Mutating a three-helix minibinder against the copper chaperone PCu(A)C

The target, PCu(A)C from Gammaproteobacteria, has the sequence: MKKMIATILMAVTPLAFSAQLEISRTNVRANIPGSDNTAAYMLVDNVTKEDVRIIGAESDVSDFAELHSHKMDGDRMIMRHEKYIDVDAGESLRFAPNGYHVMLIGLKKRVKHGEQATITLKYDDGSSQAFKFDVIDPRKAAQ

The 65-residue starting binder has the sequence: MSEEERELSFKAQATTLTSGFADAGAESPEAGIEMFEKIAKILKKENERLQELFVEMVKKYVEDQ

Predicted complex (target, then binder):
């Protein structure tokens, strides 16, 4: 009788792997006079064995957040709104002014050096991760 | 949504460019000047309206110190 256990296997669903990036060197640039927007930069490490596709962002300090890229190449430049940014398994990808960044659009208030903002990255599997970013004025952080 | 891939607003574009200027200037004044001149020159050829906004934004940024 007792043998029937069918083994409840609980199919232990493998716990779902929300995509999981490690983020460092985070900064949101302090408000630039004359602008209701600012940019955020970071170093992204995909420490998982799966490719991760970032498809969007949002932040508590702005009305919207978008994935943007900027390339300056010789005597030309191209700026784009990116629909997604891929970070392959094991890849390290730096967001920087001449590269990818999160643009925070419609700042709800000025963001000042020493404050914090939360930026949430959204992934194509429906999951998301929130990270705290320090607000940095490069002039003050330059030693 | 974005068909223009969204033509980015001139403010967002100028903000990104000013952020690059700020990084260069934090490394040295000379690097900042070089970055400013490079960007302004490209924009003068490609997008005079954005160039004007970028120049004004950098001026305000520098004066804000």
């Amino acid at each position: 009788m007792k043998k029937m256990i069918a083994t409840i296997l609980m199919a232990v669903t493998p716990l779902a792997f929300s995509a999981q990036l490690e983020i460092s060197r985070t900064n949101v640039r302090a408000n630039i006079p004359g602008s209701d927007n600012t940019a955020a930069y970071m170093l992204v490490d995909n420490v998982t064995k799966e490719d991760v596709r970032i498809i969007g962002a949002e932040s508590d300090v702005s009305d919207f957040a978008e994935l943007h890229s900027h390339k300056m190449d010789g005597d030309r430049m191209i700026m784009r709104h990116e629909k997604y940014i891929d970070v392959d398994a094991g890849e390290s990808l730096r967001f920087a002014p001449n590269g990818y960044h999160v643009m925070l659009i419609g700042l709800k208030k000025r963001v000042k050096h020493g404050e914090q903002a939360t930026i949430t990255l959204k992934y194509d599997d429906g999951s998301s991760q929130a990270f705290k970013f320090d607000v940095i004025d490069p002039r003050k952080a330059a030693q | 949504m974005s068909e223009e891939e969204r033509e980015l607003s001139f403010k967002a574009q100028a903000t990104t460019l000013t952020s690059g200027f700020a990084d260069a200037g934090a490394e040295s004044p000379e690097a900042g000047i070089e970055m400013f001149e490079k960007i302004a020159k490209i924009l003068k050829k490609e997008n005079e309206r954005l160039q004007e906004l970028f120049v004004e934004m950098v001026k305000k940024y520098v004066e804000d110190q």

The site is a set of target strands carrying R29, Y41, H70, H101 and the methionines M72, M77, M79 and M103, together with a loop from I32 to S35 and a helix bearing P138 and R139. The binder's first helix lies along the strands, its second meets the stretch from M72 to M77, and its third reaches the loop and R139. All structures here are computed, as is every verdict on whether binding rises, falls or holds; nothing is measured. Each step mutates the running best and is compared with it.

The first step is L50K, at a third-helix leucine with no steady target contact. Predicted binding is far weaker, and the binder has no reliable placement on the target. Contacts do not explain this, though a charged lysine may disturb packing among the binder's own helices.

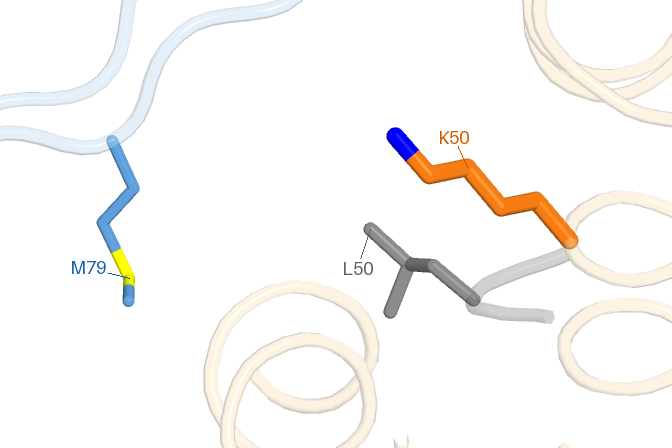
L50K near target M79, with the old side chain gray, the new one orange and target residues blue. Throughout, dashed lines are the polar contacts of just the one model drawn; the text counts only contacts that most of the models share.

Y61E replaces a third-helix tyrosine that rests on target I32 and R139 and hydrogen-bonds to R139 through both side chain and backbone. The mutation is computed to be highly unfavorable, leaving no dependable model of the complex. An acid beside an arginine looks attractive, but glutamate probably cannot replace the ring's broad packing surface.

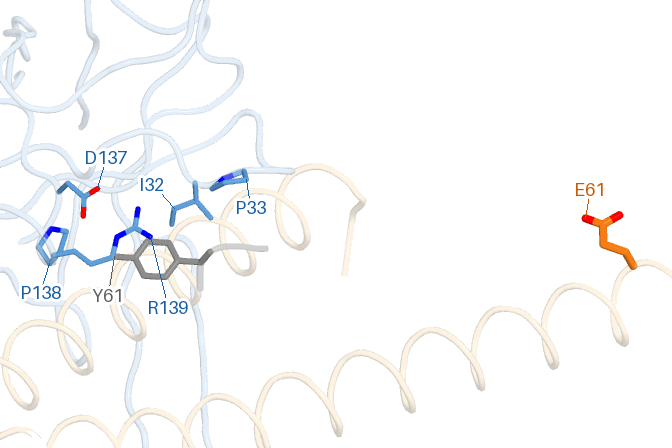
Y61E, overlaid on the earlier pose, with target I32, P33, D137, P138 and R139.

In the first helix, A22H enlarges an alanine that only grazes target P138. Predicted affinity is much lower, and the binding position becomes uncertain. There may be too little room here for a ring.

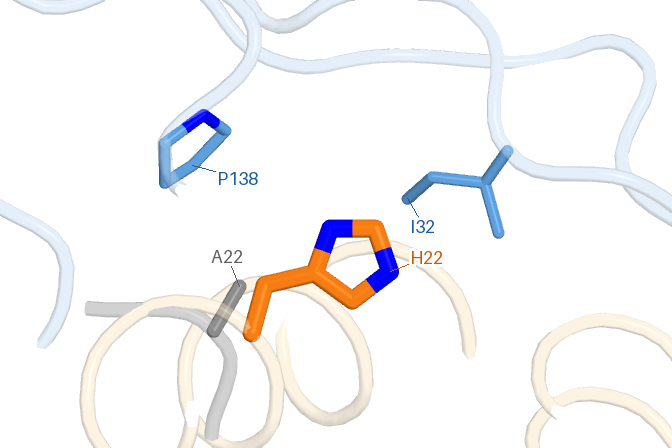
A22H with target I32 and P138.

I42W alters a second-helix isoleucine nestled against target M72, D75, R76 and M77. This variant is predicted to bind far more weakly, with no convincing docked arrangement. Tryptophan is probably too large for a space that isoleucine already fills.

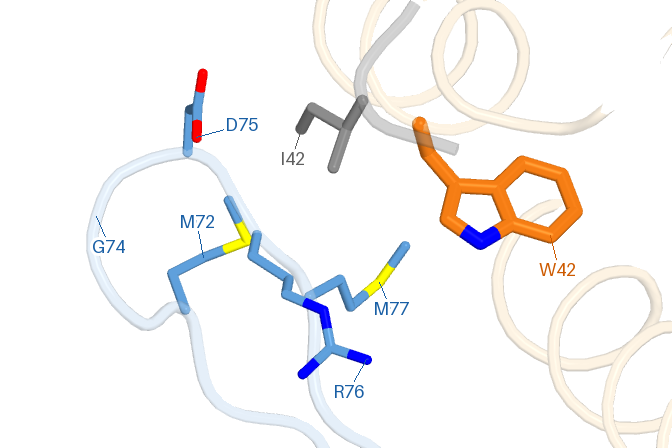
I42W with target M72, D75, R76 and M77.

R6T changes an arginine early in the first helix that has no persistent contact with the target. Predicted binding is much weaker, and the complex cannot be modelled with confidence. The interface offers no explanation, although threonine is a poorer helix former than arginine.

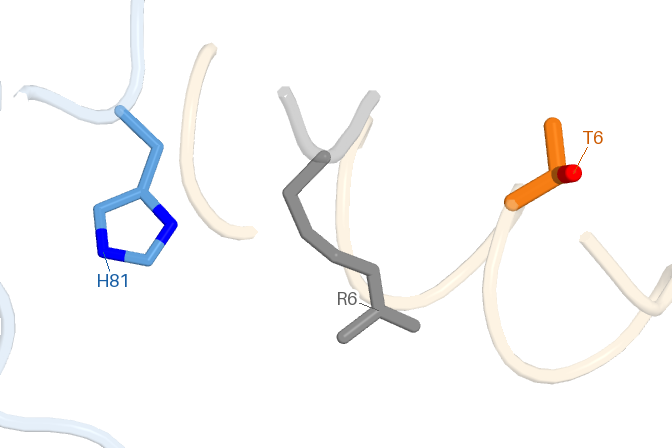
R6T, overlaid on the earlier pose, near target H81.

Next comes L43Y, at a second-helix leucine lying against target M77. It is computed to be strongly unfavorable, and no trustworthy pose emerges. The larger, more polar tyrosine may crowd a snug hydrophobic contact.

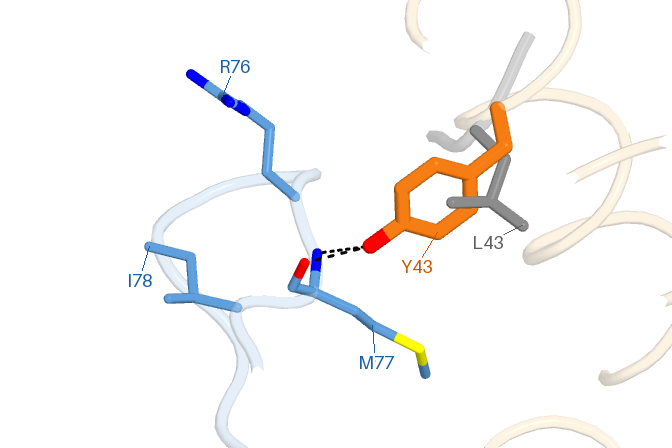
L43Y with target R76, M77 and I78.

T16I replaces a first-helix threonine that lies against target H70 and H101 and hydrogen-bonds to H101. Predicted affinity is lower. Isoleucine touches both histidines and reaches target M103, but the hydrogen bond is gone, and binder A12 and T15 lose their packing on target M103 and T38. A small polar group seems to suit the histidines better than extra hydrocarbon.

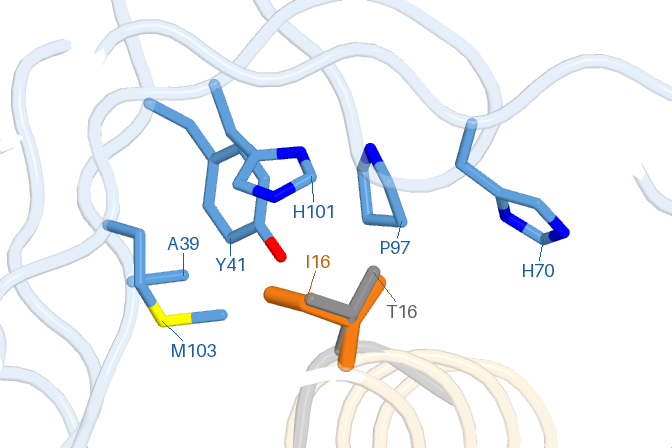
T16I with target H70, H101 and M103.

S9Y changes a first-helix serine that makes no steady contact with the target. The variant is predicted to bind more tightly. Tyrosine hydrogen-bonds to the backbone of target M79, probably because it spans a gap that serine cannot. Elsewhere, binder D64 gains a backbone hydrogen bond to target R139, while binder S19 loses its bond to target R29. S9Y is carried forward.

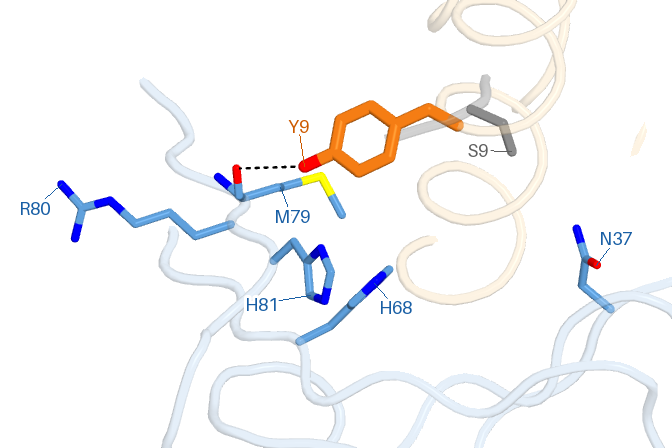
S9Y with target M79, R80 and H81.

The next step is A22G+A26E+K45Y. Binder A22 brushes target P138, A26 rests on that proline, and K45 forms a salt bridge with target D75. Predicted binding is weaker. E26 lies against target P138 and R139, but G22 and Y45 make no lasting contact, and binder Y61 loses its side-chain hydrogen bond to R139. The lost polar contacts or a glycine-loosened helix could be responsible; the step cannot separate them.

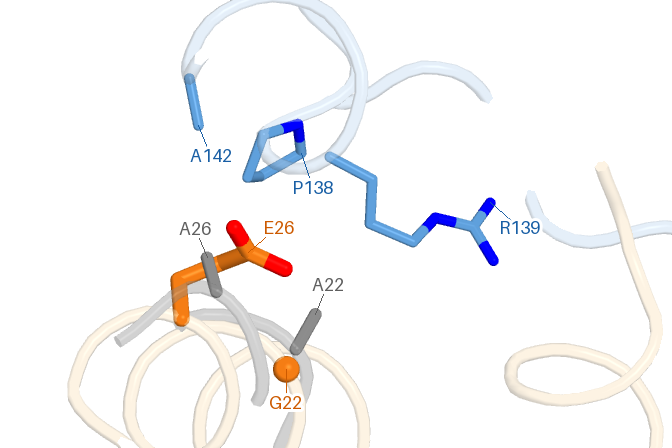
A26E and A22G with target P138, R139 and A142.

S19D alters a first-helix serine that hydrogen-bonds to target Y41 and touches Y41 and P97. The mutation is computed to be favorable. Aspartate keeps those contacts and adds a salt bridge to target R29. The likely benefit is that one short carboxylate serves both the arginine and the tyrosine, though packing also shifts elsewhere. S19D joins S9Y in the running best.

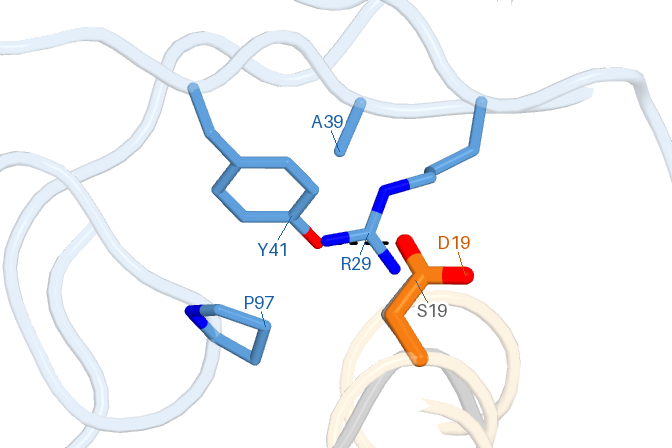
S19D with target R29, Y41 and P97.

T15V+E46Q+M57Y changes all three helices. Binder T15 hydrogen-bonds to target S35 and touches T38 and M103. Binder E46 lies against target R76 and hydrogen-bonds to the M77 backbone, and binder M57 rests on target I32. Predicted affinity is higher. V15 gives up the hydrogen bond and packs against target N37 and T38, Q46 keeps the glutamate's contacts and adds packing on target M77, and Y57 covers target I32 and S35. Binder Q13 also gains a hydrogen bond to target H70. Closer surface fit is a plausible cause, but no one mutation can be credited. All three are carried forward.

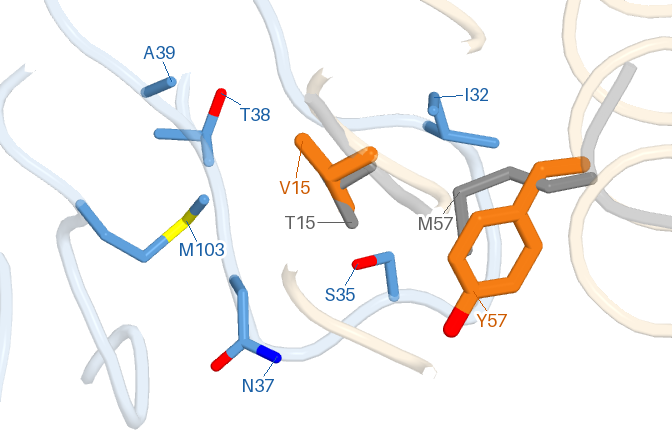
T15V and M57Y with target I32, S35, N37 and T38.

I42L returns to the second-helix isoleucine, which now touches target M72 and M77. Predicted binding is essentially unchanged. Leucine keeps M77 and trades M72 for D75, with which binder K45 forms a salt bridge. Set beside I42W, this suggests that size matters more here than branching. The running best retains isoleucine.

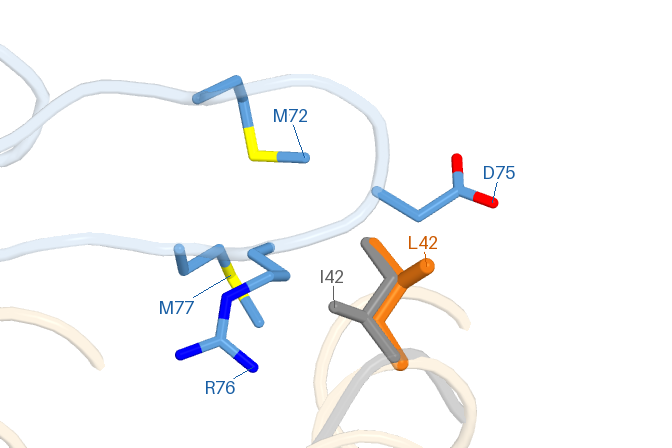
I42L with target M72, D75, R76 and M77.

In L17Q+A26E+Q65N, the original leucine lies against target H70, the alanine against P138, and the terminal glutamine just skims K140. The combination is computed to be very unfavorable, and its placement on the target is unresolved. Burying a polar amide at binder position 17 may be costly, but A26E, shared with an earlier unfavorable combination, is also suspect.

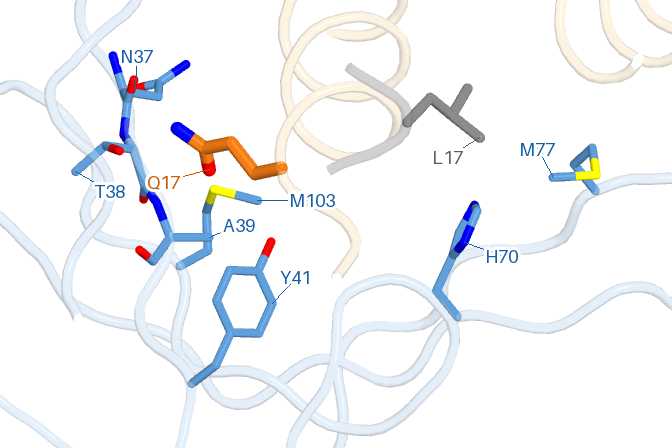
L17Q, overlaid on the earlier pose, with target Y41, H70, M77 and M103.

L17V+K60P+Q65K changes the same leucine and glutamine, along with a third-helix lysine resting on target P33. This variant is predicted to bind much more weakly. V17 touches target H70 and M77, P60 keeps P33 and makes a backbone hydrogen bond to R139, and K65 has no stable partner. Binder Y61 loses its side-chain hydrogen bonds to target D137 and R139. Proline may distort the helix that positions Y61, though its effect is not isolated.

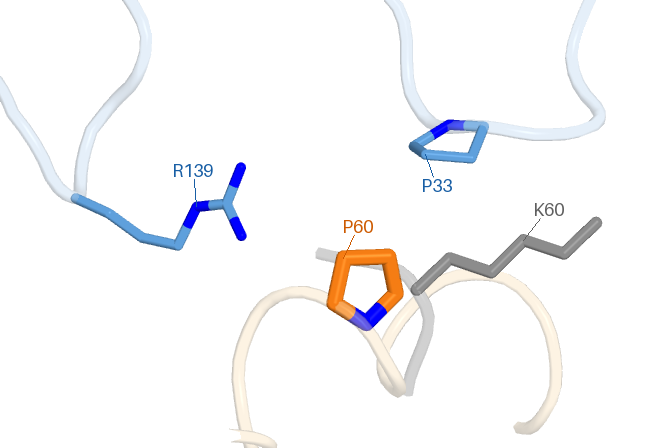
K60P, with the old binder overlaid on the new pose, beside target P33 and R139.

D23G+I39L+D64G involves three contacting residues. Binder D23 forms a salt bridge with target R29, I39 lies against target M77, and D64 touches target P33 and hydrogen-bonds to R139 through a backbone contact. Predicted affinity is lower. Each replacement only grazes its former partners. Losing the salt bridge and thinning the packing probably both contribute, in unknown proportions.

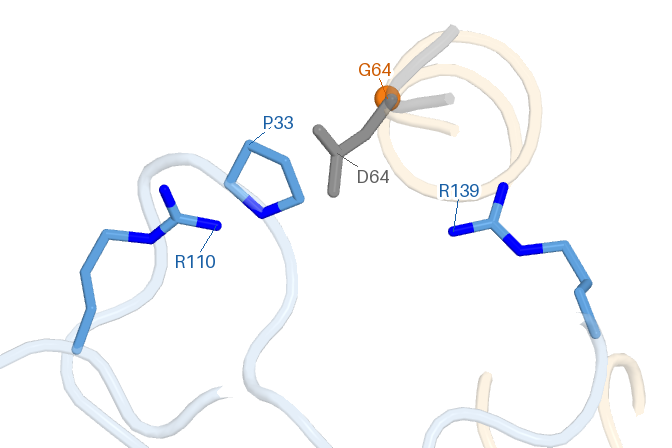
D64G with target P33, R110 and R139.

In V15L+D19M+Y61V, the valine starts against target N37 and T38, the aspartate is bonded to target R29 and Y41, and the tyrosine to target D137 and R139. Predicted binding is weaker. L15 extends its reach to target I32 and M103. M19 keeps the aspartate's packing without its salt bridge or hydrogen bond, and V61 touches target I32 but holds R139 only through a backbone bond. The added hydrophobic contact apparently fails to repay the lost polar interactions.

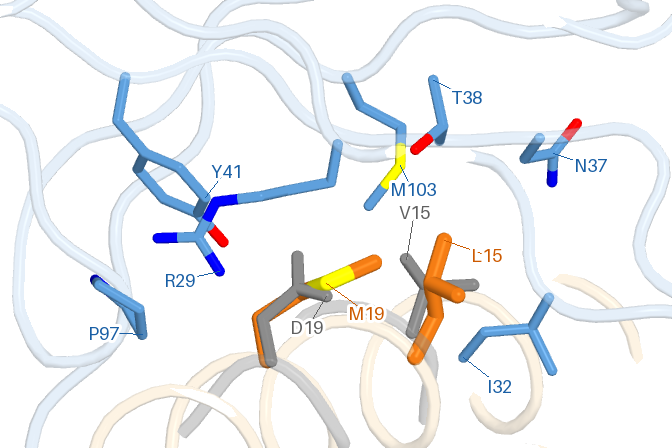
D19M and V15L with target R29, I32, N37, T38, Y41, P97 and M103.

The best design overall is S9Y+T15V+S19D+E46Q+M57Y. It has a confidently modelled interface and is predicted to bind far more tightly than the start.

Its sequence is: MSEEERELYFKAQAVTLTDGFADAGAESPEAGIEMFEKIAKILKKQNERLQELFVEYVKKYVEDQ

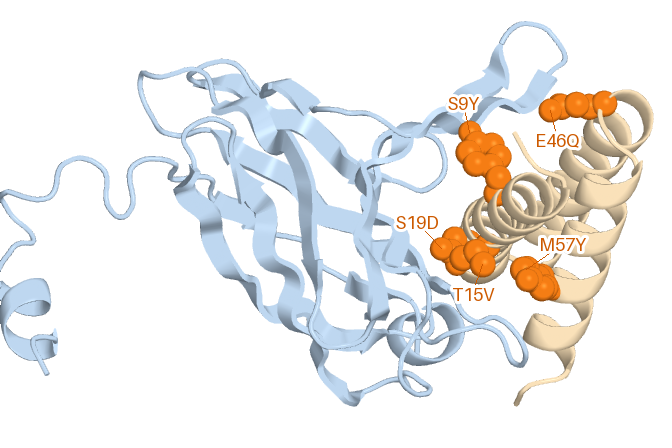
The final complex, with the target pale blue, the binder pale orange and side chains that differ from the start shown as orange spheres.

Against this target, the predictions favor a first helix with well-placed polar groups: tyrosine at binder position 9 to reach the target M79 backbone, threonine rather than isoleucine at 16 beside target H101, and aspartate at 19 for target R29 and Y41. Binder D23 supports the pairing with R29, while Q13 and L17 meet target H70. In the second helix, they favor medium aliphatic side chains at 39, 42 and 43 around target M77, with either isoleucine or leucine at 42. In the third, they favor tyrosine at 61 for target D137 and R139. Binder V15, Q46 and Y57 are favored as a group.

The predictions disfavor the bulky rings tried at binder positions 22, 42 and 43, and glutamate at 61. With less certainty, since these changes come only in combinations, they disfavor helical glycine or proline, glutamate at 26, and replacing L17 or the aspartates facing R29. They also favor keeping binder R6 and L50, even though neither starts out in steady contact with the target.